# Editing a helical minibinder against a pyrophosphokinase surface

How can a small protein grip a surface where nonpolar side chains lie among hydroxyl groups and acids? Covering the nonpolar atoms is favorable, but polar groups that lose their water need new partners. A 63-residue minibinder faced this problem on its target, 2-amino-4-hydroxy-6-hydroxymethyldihydropteridine pyrophosphokinase.

Target sequence: MSITAYIGLGSNVGDKKGNCCKAYERLKLSGRCVKMSSFYCTEPVGYREQEPFINAVVQLETDLSPDVLLATCNSIEEELGRSREIRWGPRSIDLDILLYGEHVVESQELTIPHRSLPVRRFVLVPLSEIAPSVVHPVLKKTAAHLLHELKDTHGVTKCDS

Starting binder sequence: MNVFTLRNFLKRLNKIRARYLRPLKEGGLSEQQLRWIENFFIYYAMIKEMWRKERAEWLRKNR

Backbone model:
């Protein structure tokens, strides 16, 4: 039986939506991509210009173990995130395993549920859009509940409409 | 994926492969662990075939 995993996508360089879409297509190597959230962004603040981040969450049905799924995500980041000419350049895309069914994983390479999940608006808003009832297996609260109690007041807005 | 990215991906997968071969030989695995190992070898074969195809293409272009 497949396991439902949730993968966070993030990009703040280049074609951000394109990078997220490419990552979504590559995740099909790991199983069935059921859906992806809307894209969300936060505009930069301050005089030092930075591109806004774009974040989304993918619901993935997978038969792969957490460590194989991690290896796949790392390989997608490597493929999409580095130019051939820039060895140490910024990554075009981050892929984070947010949840892997109800499993709890604690190792040096992998923490599931992801540490950012209960405390980052950029994670909880897109996750709550597509899976408001998904339960954090340690905190025993739904994504929607976690979002409601989150104290972060930073605006998170859907990109383009 | 290009040939170099697939090579690095296979290096990551080979570490996992090595970890799976010992317990598979010794037995005592749960049903979930057996399913993960079975699905891993199918996946590994697929990624290896992708790499072989990309390597052949790269060699033709780069003599």
């Amino acid at each position: 039986m497949s396991i439902t995993a949730y993968i966070g996508l993030g990009s703040n360089v280049g074609d951000k939506k394109g990078n997220c879409c490419k990552a979504y297509e590559r995740l099909k190597l790991s199983g069935r991509c059921v859906k992806m959230s809307s894209f969300y962004c936060t505009e930069p603040v301050g005089y030092r210009e930075q591109e806004p981040f774009i974040n989304a969450v993918v619901q993935l049905e997978t038969d792969l173990s957490p460590d194989v799924l991690l290896a796949t995500c790392n390989s997608i980041e490597e493929e999409l995130g580095r130019s051939r000419e820039i060895r140490w350049g910024p990554r075009s895309i981050d892929l984070d395993i947010l949840l892997y069914g109800e499993h709890v994983v604690e190792s040096q390479e992998l923490t599931i549920p992801h540490r950012s999940l209960p405390v980052r608006r950029f994670v909880l808003v897109p996750l709550s859009e597509i899976a408001p009832s998904v339960v954090h297996p340690v905190l025993k609260k739904t994504a929607a509940h976690l979002l409601h109690e989150l104290k972060d007041t930073h605006g998170v807005t859907k990109c383009d409409s | 994926m290009n040939v170099f990215t697939l090579r690095n991906f296979l290096k990551r997968l080979n570490k996992i492969r090595a970890r799976y071969l010992r317990p598979l030989k010794e037995g005592g695995l749960s049903e979930q662990q057996l399913r993960w190992i079975e699905n891993f070898f199918i996946y590994y074969a697929m990624i290896k075939e992708m790499w072989r195809k990309e390597r052949a293409e790269w060699l033709r272009k780069n003599r």

The binder laid two helices across a largely helical site, which included the target's nonpolar Leu29 and Val68, polar Thr72 and Ser75, and acidic Asp63, Asp67, Glu78 and Glu79. All structures and binding changes described here were computed, not measured. Every edit was made in the binder, and each variant was compared with the parent sequence, the best design at that point.

## Variant 1: Leu13→Val

Here Leu13→Val sharply lowered predicted binding. Leu13, in the binder's first helix, had only grazed target Val68 and Ala71, yet the variant could not be placed reliably. Valine is shorter and less suited to helices, so it may have weakened the support behind the interface.

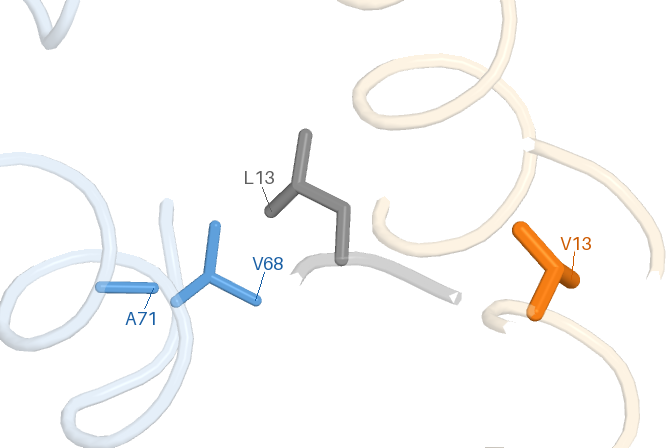
Leu13→Val laid onto the parent pose, with the old side chain gray, the new one orange, and target Val68 and Ala71 blue. Dashes in these pictures mark polar contacts in a single prediction; some don't hold up in repeat predictions, and the text doesn't count them.

## Variant 2: Thr5→Ser, Asn8→Tyr and Asn39→Ala

As far as predicted binding went, Thr5→Ser, Asn8→Tyr and Asn39→Ala together were highly detrimental. Binder Thr5 had rested against target Glu79, while Asn8 and Asn39 had hydrogen-bonded to the target's Glu78 and Asp63 backbone, respectively. No dependable complex emerged, and no single edit could be blamed.

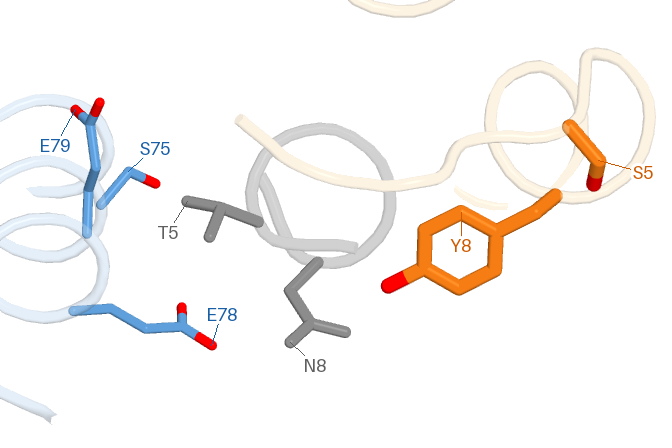
Asn8→Tyr and Thr5→Ser overlaid on the parent pose, with target Ser75, Glu78 and Glu79.

## Variant 3: Tyr43→Phe

For Tyr43→Phe, the prediction was much weaker binding than the parent sequence. From the binder's second helix, Tyr43 had covered target Leu29, Leu64 and Val68 and hydrogen-bonded to Thr72. Phenylalanine lacks only the hydroxyl, so the loss of a well-defined complex suggested that this group mattered.

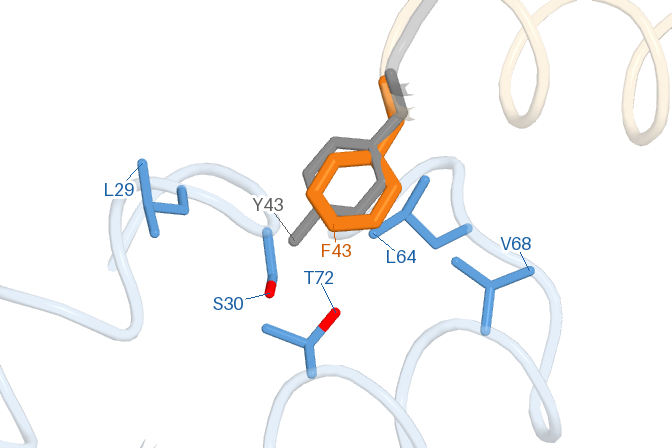
Tyr43→Phe on the parent pose, among target Leu29, Leu64, Val68 and Thr72.

## Variant 4: Arg35→Trp

Carrying Arg35→Trp, the modelled complex appeared far less stable than that of the parent sequence. Arg35, in the binder's second helix, had merely brushed target Met1. That slight contact did not explain why a bulky aromatic replacement left the binder's placement uncertain.

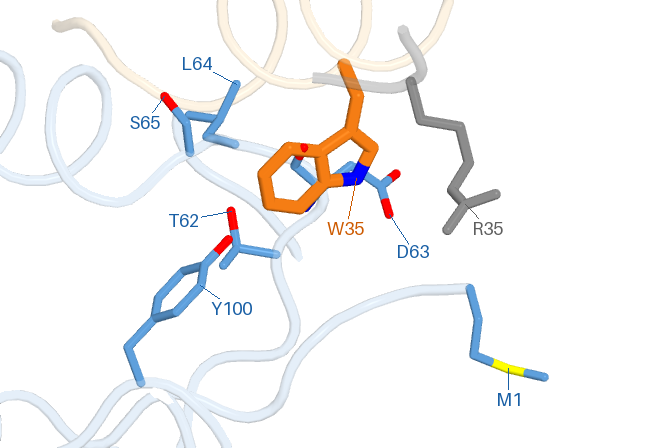
Arg35→Trp on the parent pose, near target Met1, Asp63 and Tyr100.

## Variant 5: Phe9→Gly

Here Phe9→Gly greatly reduced predicted binding. Phe9, in the binder's first helix, had lain against target Ala71, Thr72 and Ser75, and the variant had no reliable docking arrangement. Glycine probably both emptied that space and loosened the helix.

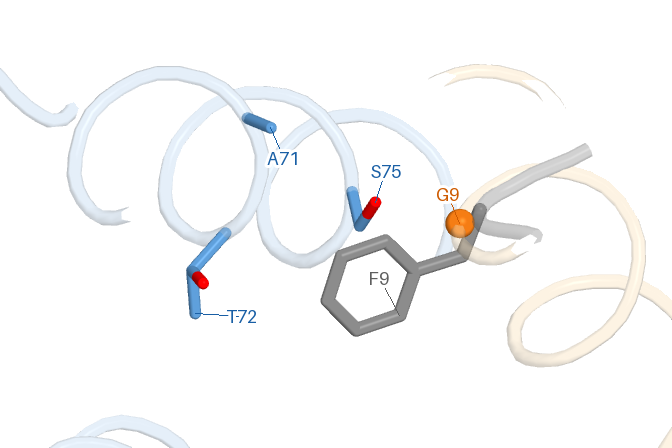
Phe9→Gly opposite target Ala71, Thr72 and Ser75.

## Variant 6: Phe9→Arg, Arg19→Gln and Arg35→Val

For computed binding, the combination of Phe9→Arg, Arg19→Gln and Arg35→Val was severely detrimental. It replaced an interface ring with a charged side chain and removed binder Arg19's salt bridge to target Asp67. Either could have hurt, but the effects were inseparable and the new contacts uncertain.

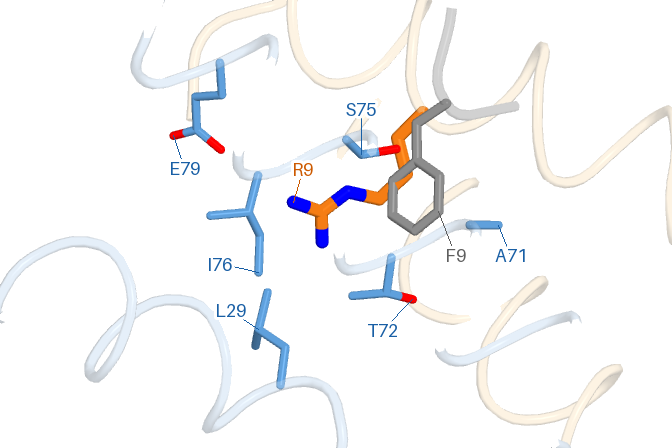
Phe9→Arg with target Ala71, Thr72, Ser75 and Glu79.

## Variant 7: Arg35→Val

For Arg35→Val alone, the prediction was improved binding. The binder gave up its glancing touch on target Met1, and valine found no lasting partner, so the contacts did not explain the gain. This variant became the parent sequence.

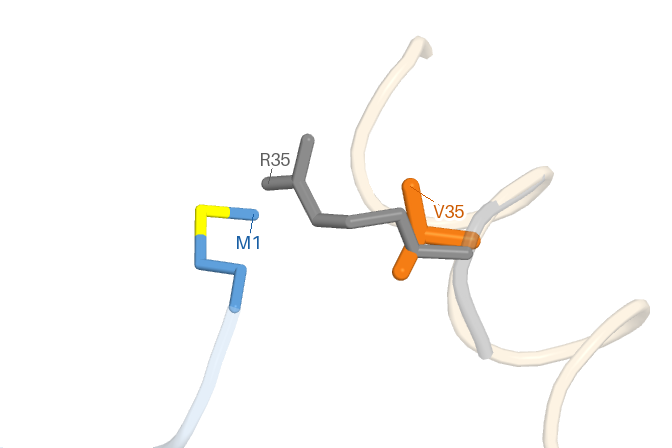
Arg35→Val near target Met1.

## Variant 8: Tyr43→His

With Tyr43→His, the predicted complex looked much less stable than that of the parent sequence. Histidine still met target Leu64 but lost Leu29, Val68 and the hydrogen bond to Thr72. Its smaller, more polar ring apparently could not span the patch.

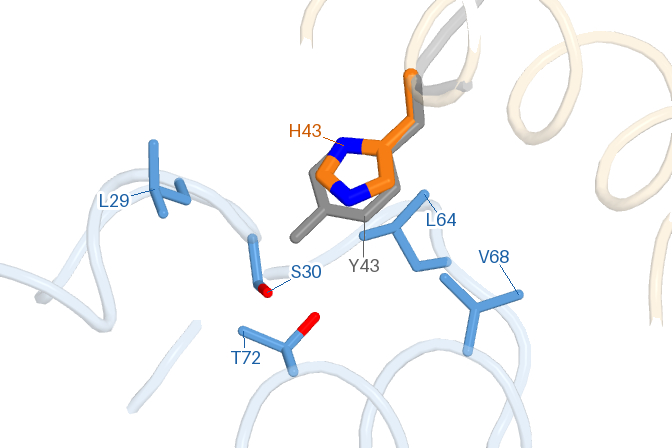
Tyr43→His among target Leu29, Leu64, Val68 and Thr72.

## Variant 9: Asn39→Ala

Here Asn39→Ala lowered predicted binding steeply. Asn39, in the binder's second helix, had leaned on target Asp63 and hydrogen-bonded to its backbone. Alanine's side chain cannot make that bond, which may explain why no clear complex formed in this particular background.

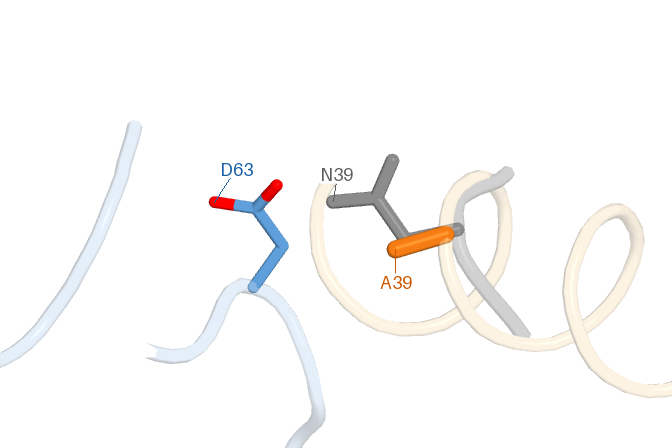
Asn39→Ala overlaid on the parent pose, beside target Asp63.

## Variant 10: Gln32→Met

In terms of expected binding, Gln32→Met was strongly detrimental. Gln32, in the binder's second helix, had made only marginal contact with target Met1. Exchanging its amide for a nonpolar chain left the docking unresolved, for reasons the contacts did not reveal.

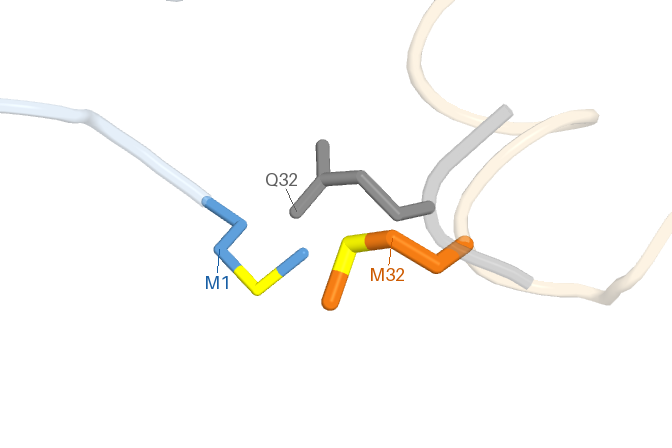
Gln32→Met on the parent pose, near target Met1.

## Variant 11: Thr5→Ser, Gln32→Glu and Met46→Arg

Thr5→Ser, Gln32→Glu and Met46→Arg were together predicted to weaken binding greatly. They removed a methyl group beside target Glu79 and introduced charges where the binder had skimmed target Met1 and Leu29. Charge near leucine could be costly, but three simultaneous edits and no trustworthy structure left the cause open.

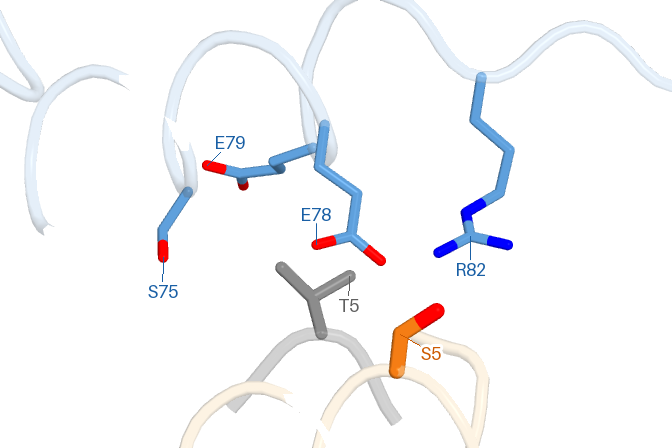
Thr5→Ser on the parent pose, with target Ser75, Glu78, Glu79 and Arg82.

## Variant 12: Phe9→His

Carrying Phe9→His, the modelled complex appeared less stable than that of the parent sequence. Histidine kept contact with target Thr72 and Ser75 and added a hydrogen bond to Ser75. Elsewhere, binder Met1 left target Ser75, binder Tyr20 lost its bond to target Ser65, and binder Tyr43 left target Leu29. The new bond seemingly could not offset a smaller ring and a looser fit.

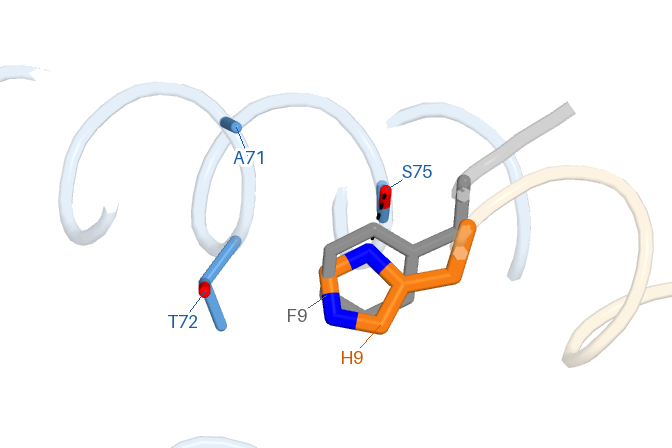
Phe9→His facing target Ala71, Thr72 and Ser75.

## Variant 13: Pro23→Gln, Val35→Arg and Asn39→Ala

Here Pro23→Gln, Val35→Arg and Asn39→Ala raised predicted binding, and all three passed into the parent sequence. Binder position 23 had no persistent target contact before or after. The restored Arg35 brushed target Met1, and Ala39 stayed against target Asp63 without the backbone hydrogen bond.

The wider interface also rearranged. Binder Met1, Tyr20 and Tyr43 gained contact with target Arg26, Val68 and Ser30, respectively. Target Ser75 lost its contact with binder Met1 and its hydrogen bond with binder Arg12, and binder Asn8 no longer rested against target Glu78.

Proline disrupts helical hydrogen bonding, so replacing it might have let the first helix settle differently, although no variant isolated that edit. Asn39→Ala had been damaging alone, so its effect seemed to depend on the surrounding sequence.

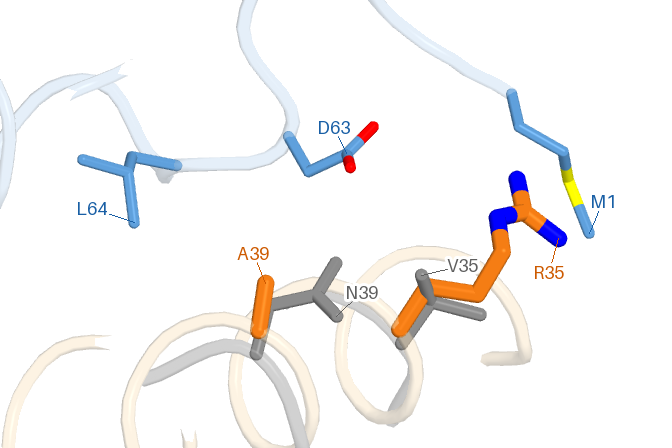
Asn39→Ala and Val35→Arg with target Met1, Asp63 and Leu64.

## Variant 14: Ile16→Val, Arg35→Trp and Tyr43→Trp

As far as modelled binding went, Ile16→Val, Arg35→Trp and Tyr43→Trp were very detrimental as a set. They shortened a side chain touching target Val68, added bulk near target Met1 and removed the hydroxyl bonded to target Thr72. The binder could not be positioned with confidence. Arg35→Trp had already fared badly alone, but any of the three could have contributed.

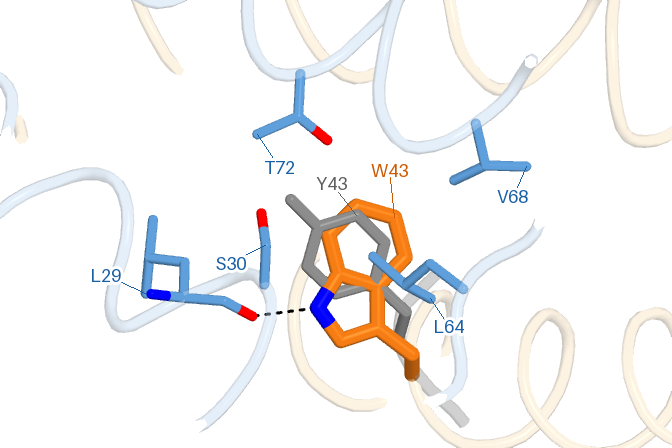
Tyr43→Trp among target Leu29, Ser30, Leu64, Val68 and Thr72.

## Variant 15: Phe9→Met, Arg19→Tyr and Ala39→Gly

For Phe9→Met, Arg19→Tyr and Ala39→Gly, the prediction was far weaker binding. The binder lost its ring over target Ala71, Thr72 and Ser75, its salt bridge to Asp67 and its methyl group against Asp63. No credible arrangement remained, and the cost of each loss was unknown.

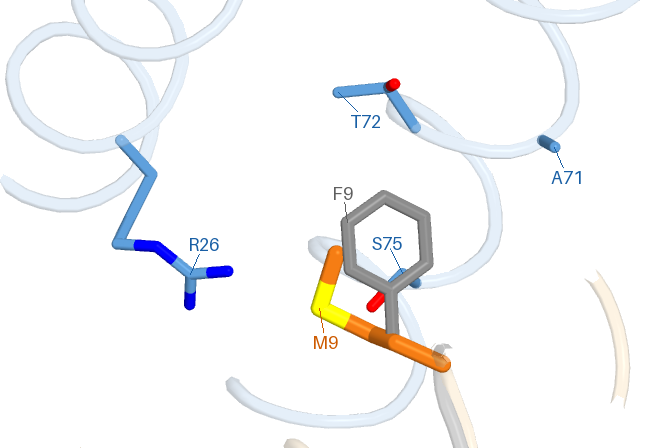
Phe9→Met on the parent pose, with target Arg26, Ala71, Thr72 and Ser75.

## Variant 16: Tyr43→Phe

With Tyr43→Phe in the updated parent sequence, the computed complex again appeared far less stable. The ring still covered target Leu29, Leu64 and Val68 but lost Ser30 and the hydrogen bond to Thr72. Binder Met1, Arg12 and Met46 also parted from target Arg26, Asn74 and Leu29, respectively. The hydroxyl therefore seemed to help hold the wider interface in register.

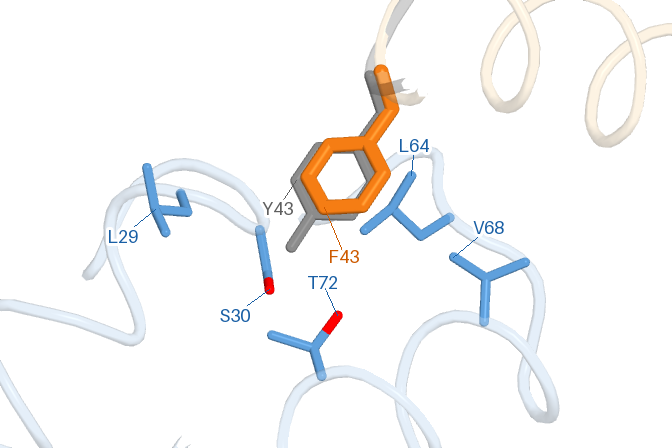
Tyr43→Phe with target Leu29, Ser30, Leu64, Val68 and Thr72.

## Variant 17: Phe9→Tyr

Here Phe9→Tyr kept predicted binding about steady, and it was not carried forward. Tyrosine stayed against target Thr72 and Ser75, gained a hydrogen bond to Thr72 and lost contact with Ala71. The shared six-membered ring probably did most of the work.

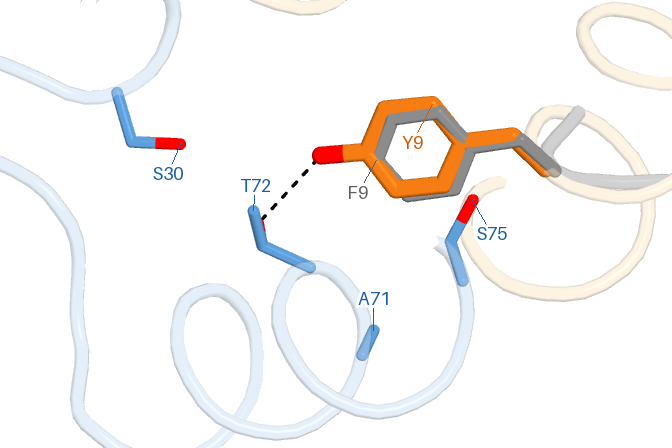
Phe9→Tyr near target Ser30, Ala71, Thr72 and Ser75.

## Variant 18: Tyr20→Arg

For predicted binding, Tyr20→Arg was highly detrimental. Tyr20, in the binder's first helix, had hydrogen-bonded to target Ser65 and Asp67 while touching Val68. In the variant the binder shifted, and the arginine lay near target Arg115. Binder Met1, Arg12 and Tyr43 lost contact with target Arg26, Asn74 and Leu29, respectively. Both the missing tyrosine contacts and repulsion between positive charges may have contributed.

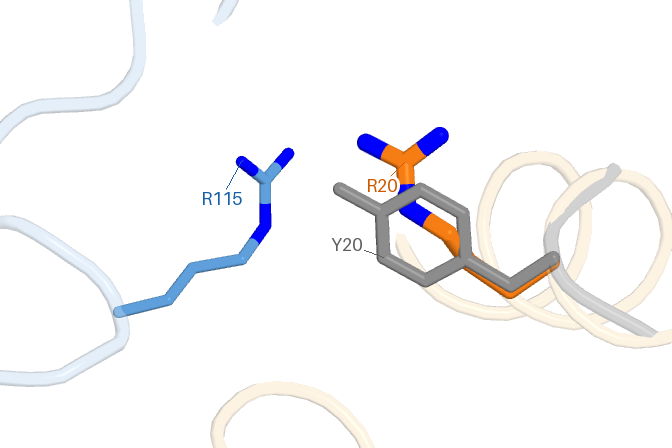
Tyr20→Arg near target Arg115, with the parent binder laid onto the variant's pose.

## Variant 19: Ala39→Glu

For Ala39→Glu, predicted binding was essentially unchanged, and the parent sequence was retained. Glutamate lay against target Asp63 despite their like charges, perhaps because water screened them. Binder Tyr20 lost contact with target Val68, while binder Tyr43 switched its hydrogen bond from target Thr72 to Ser30.

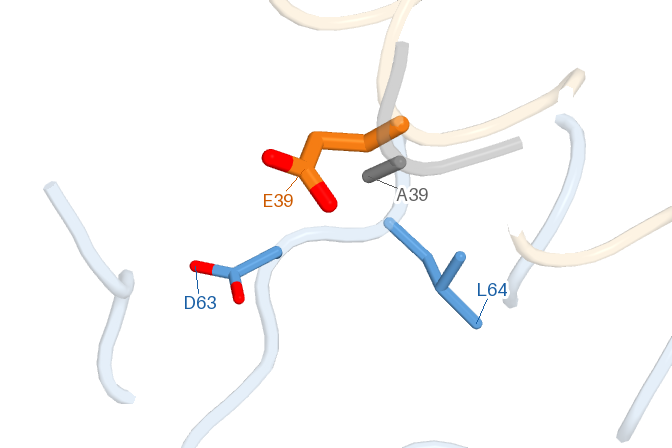
Ala39→Glu beside target Asp63 and Leu64.

## What this target wants from a binder

Variant 13 was the best design overall, with far better predicted binding than the start. Because position 35 had returned to arginine, its only net edits were Pro23→Gln and Asn39→Ala. Its interface was modelled with confidence.

Final binder sequence: MNVFTLRNFLKRLNKIRARYLRQLKEGGLSEQQLRWIEAFFIYYAMIKEMWRKERAEWLRKNR

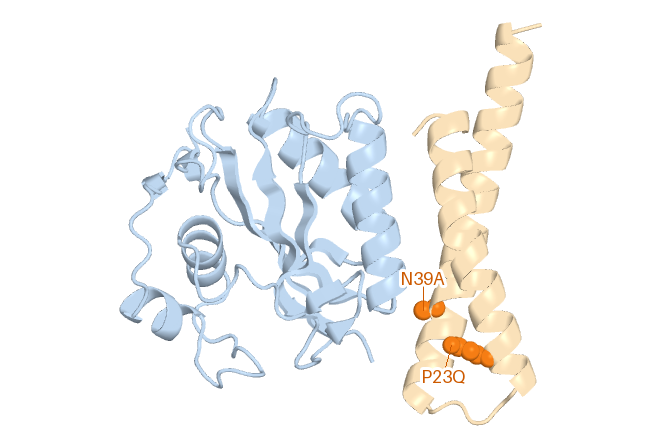
The final complex, with the target pale blue, the binder pale orange, and the side chains from Pro23→Gln and Asn39→Ala as orange spheres.

The predictions favored aromatic side chains matched to this mixed surface. Binder position 43 did best with tyrosine, whose ring covered target Leu29, Leu64 and Val68 while its hydroxyl reached Thr72 or Ser30. Position 9 accepted phenylalanine or tyrosine against target Thr72 and Ser75. At position 20, tyrosine joined contact with target Val68 to hydrogen bonds with Ser65 and Asp67.

Around these rings, binder Arg12 and Arg19 paired with target Glu78 and Asp67. Binder Ile16 and Phe40 covered target Val68, binder Met46 and Met50 met target Leu29, and binder Trp36 lay against target Ser65, Pro66, Tyr100 and His103. The models suggested keeping these positive charges and nonpolar side chains, although none was edited alone.

The predictions argued against shrinking the ring at binder position 9, removing the hydroxyl at 43 or placing arginine at 20. They also disfavored valine at 13, methionine at 32 and tryptophan at 35, so light contact did not make a position safe to edit. Alanine at 39 was favored only alongside Gln23 and Arg35, a combination best kept together.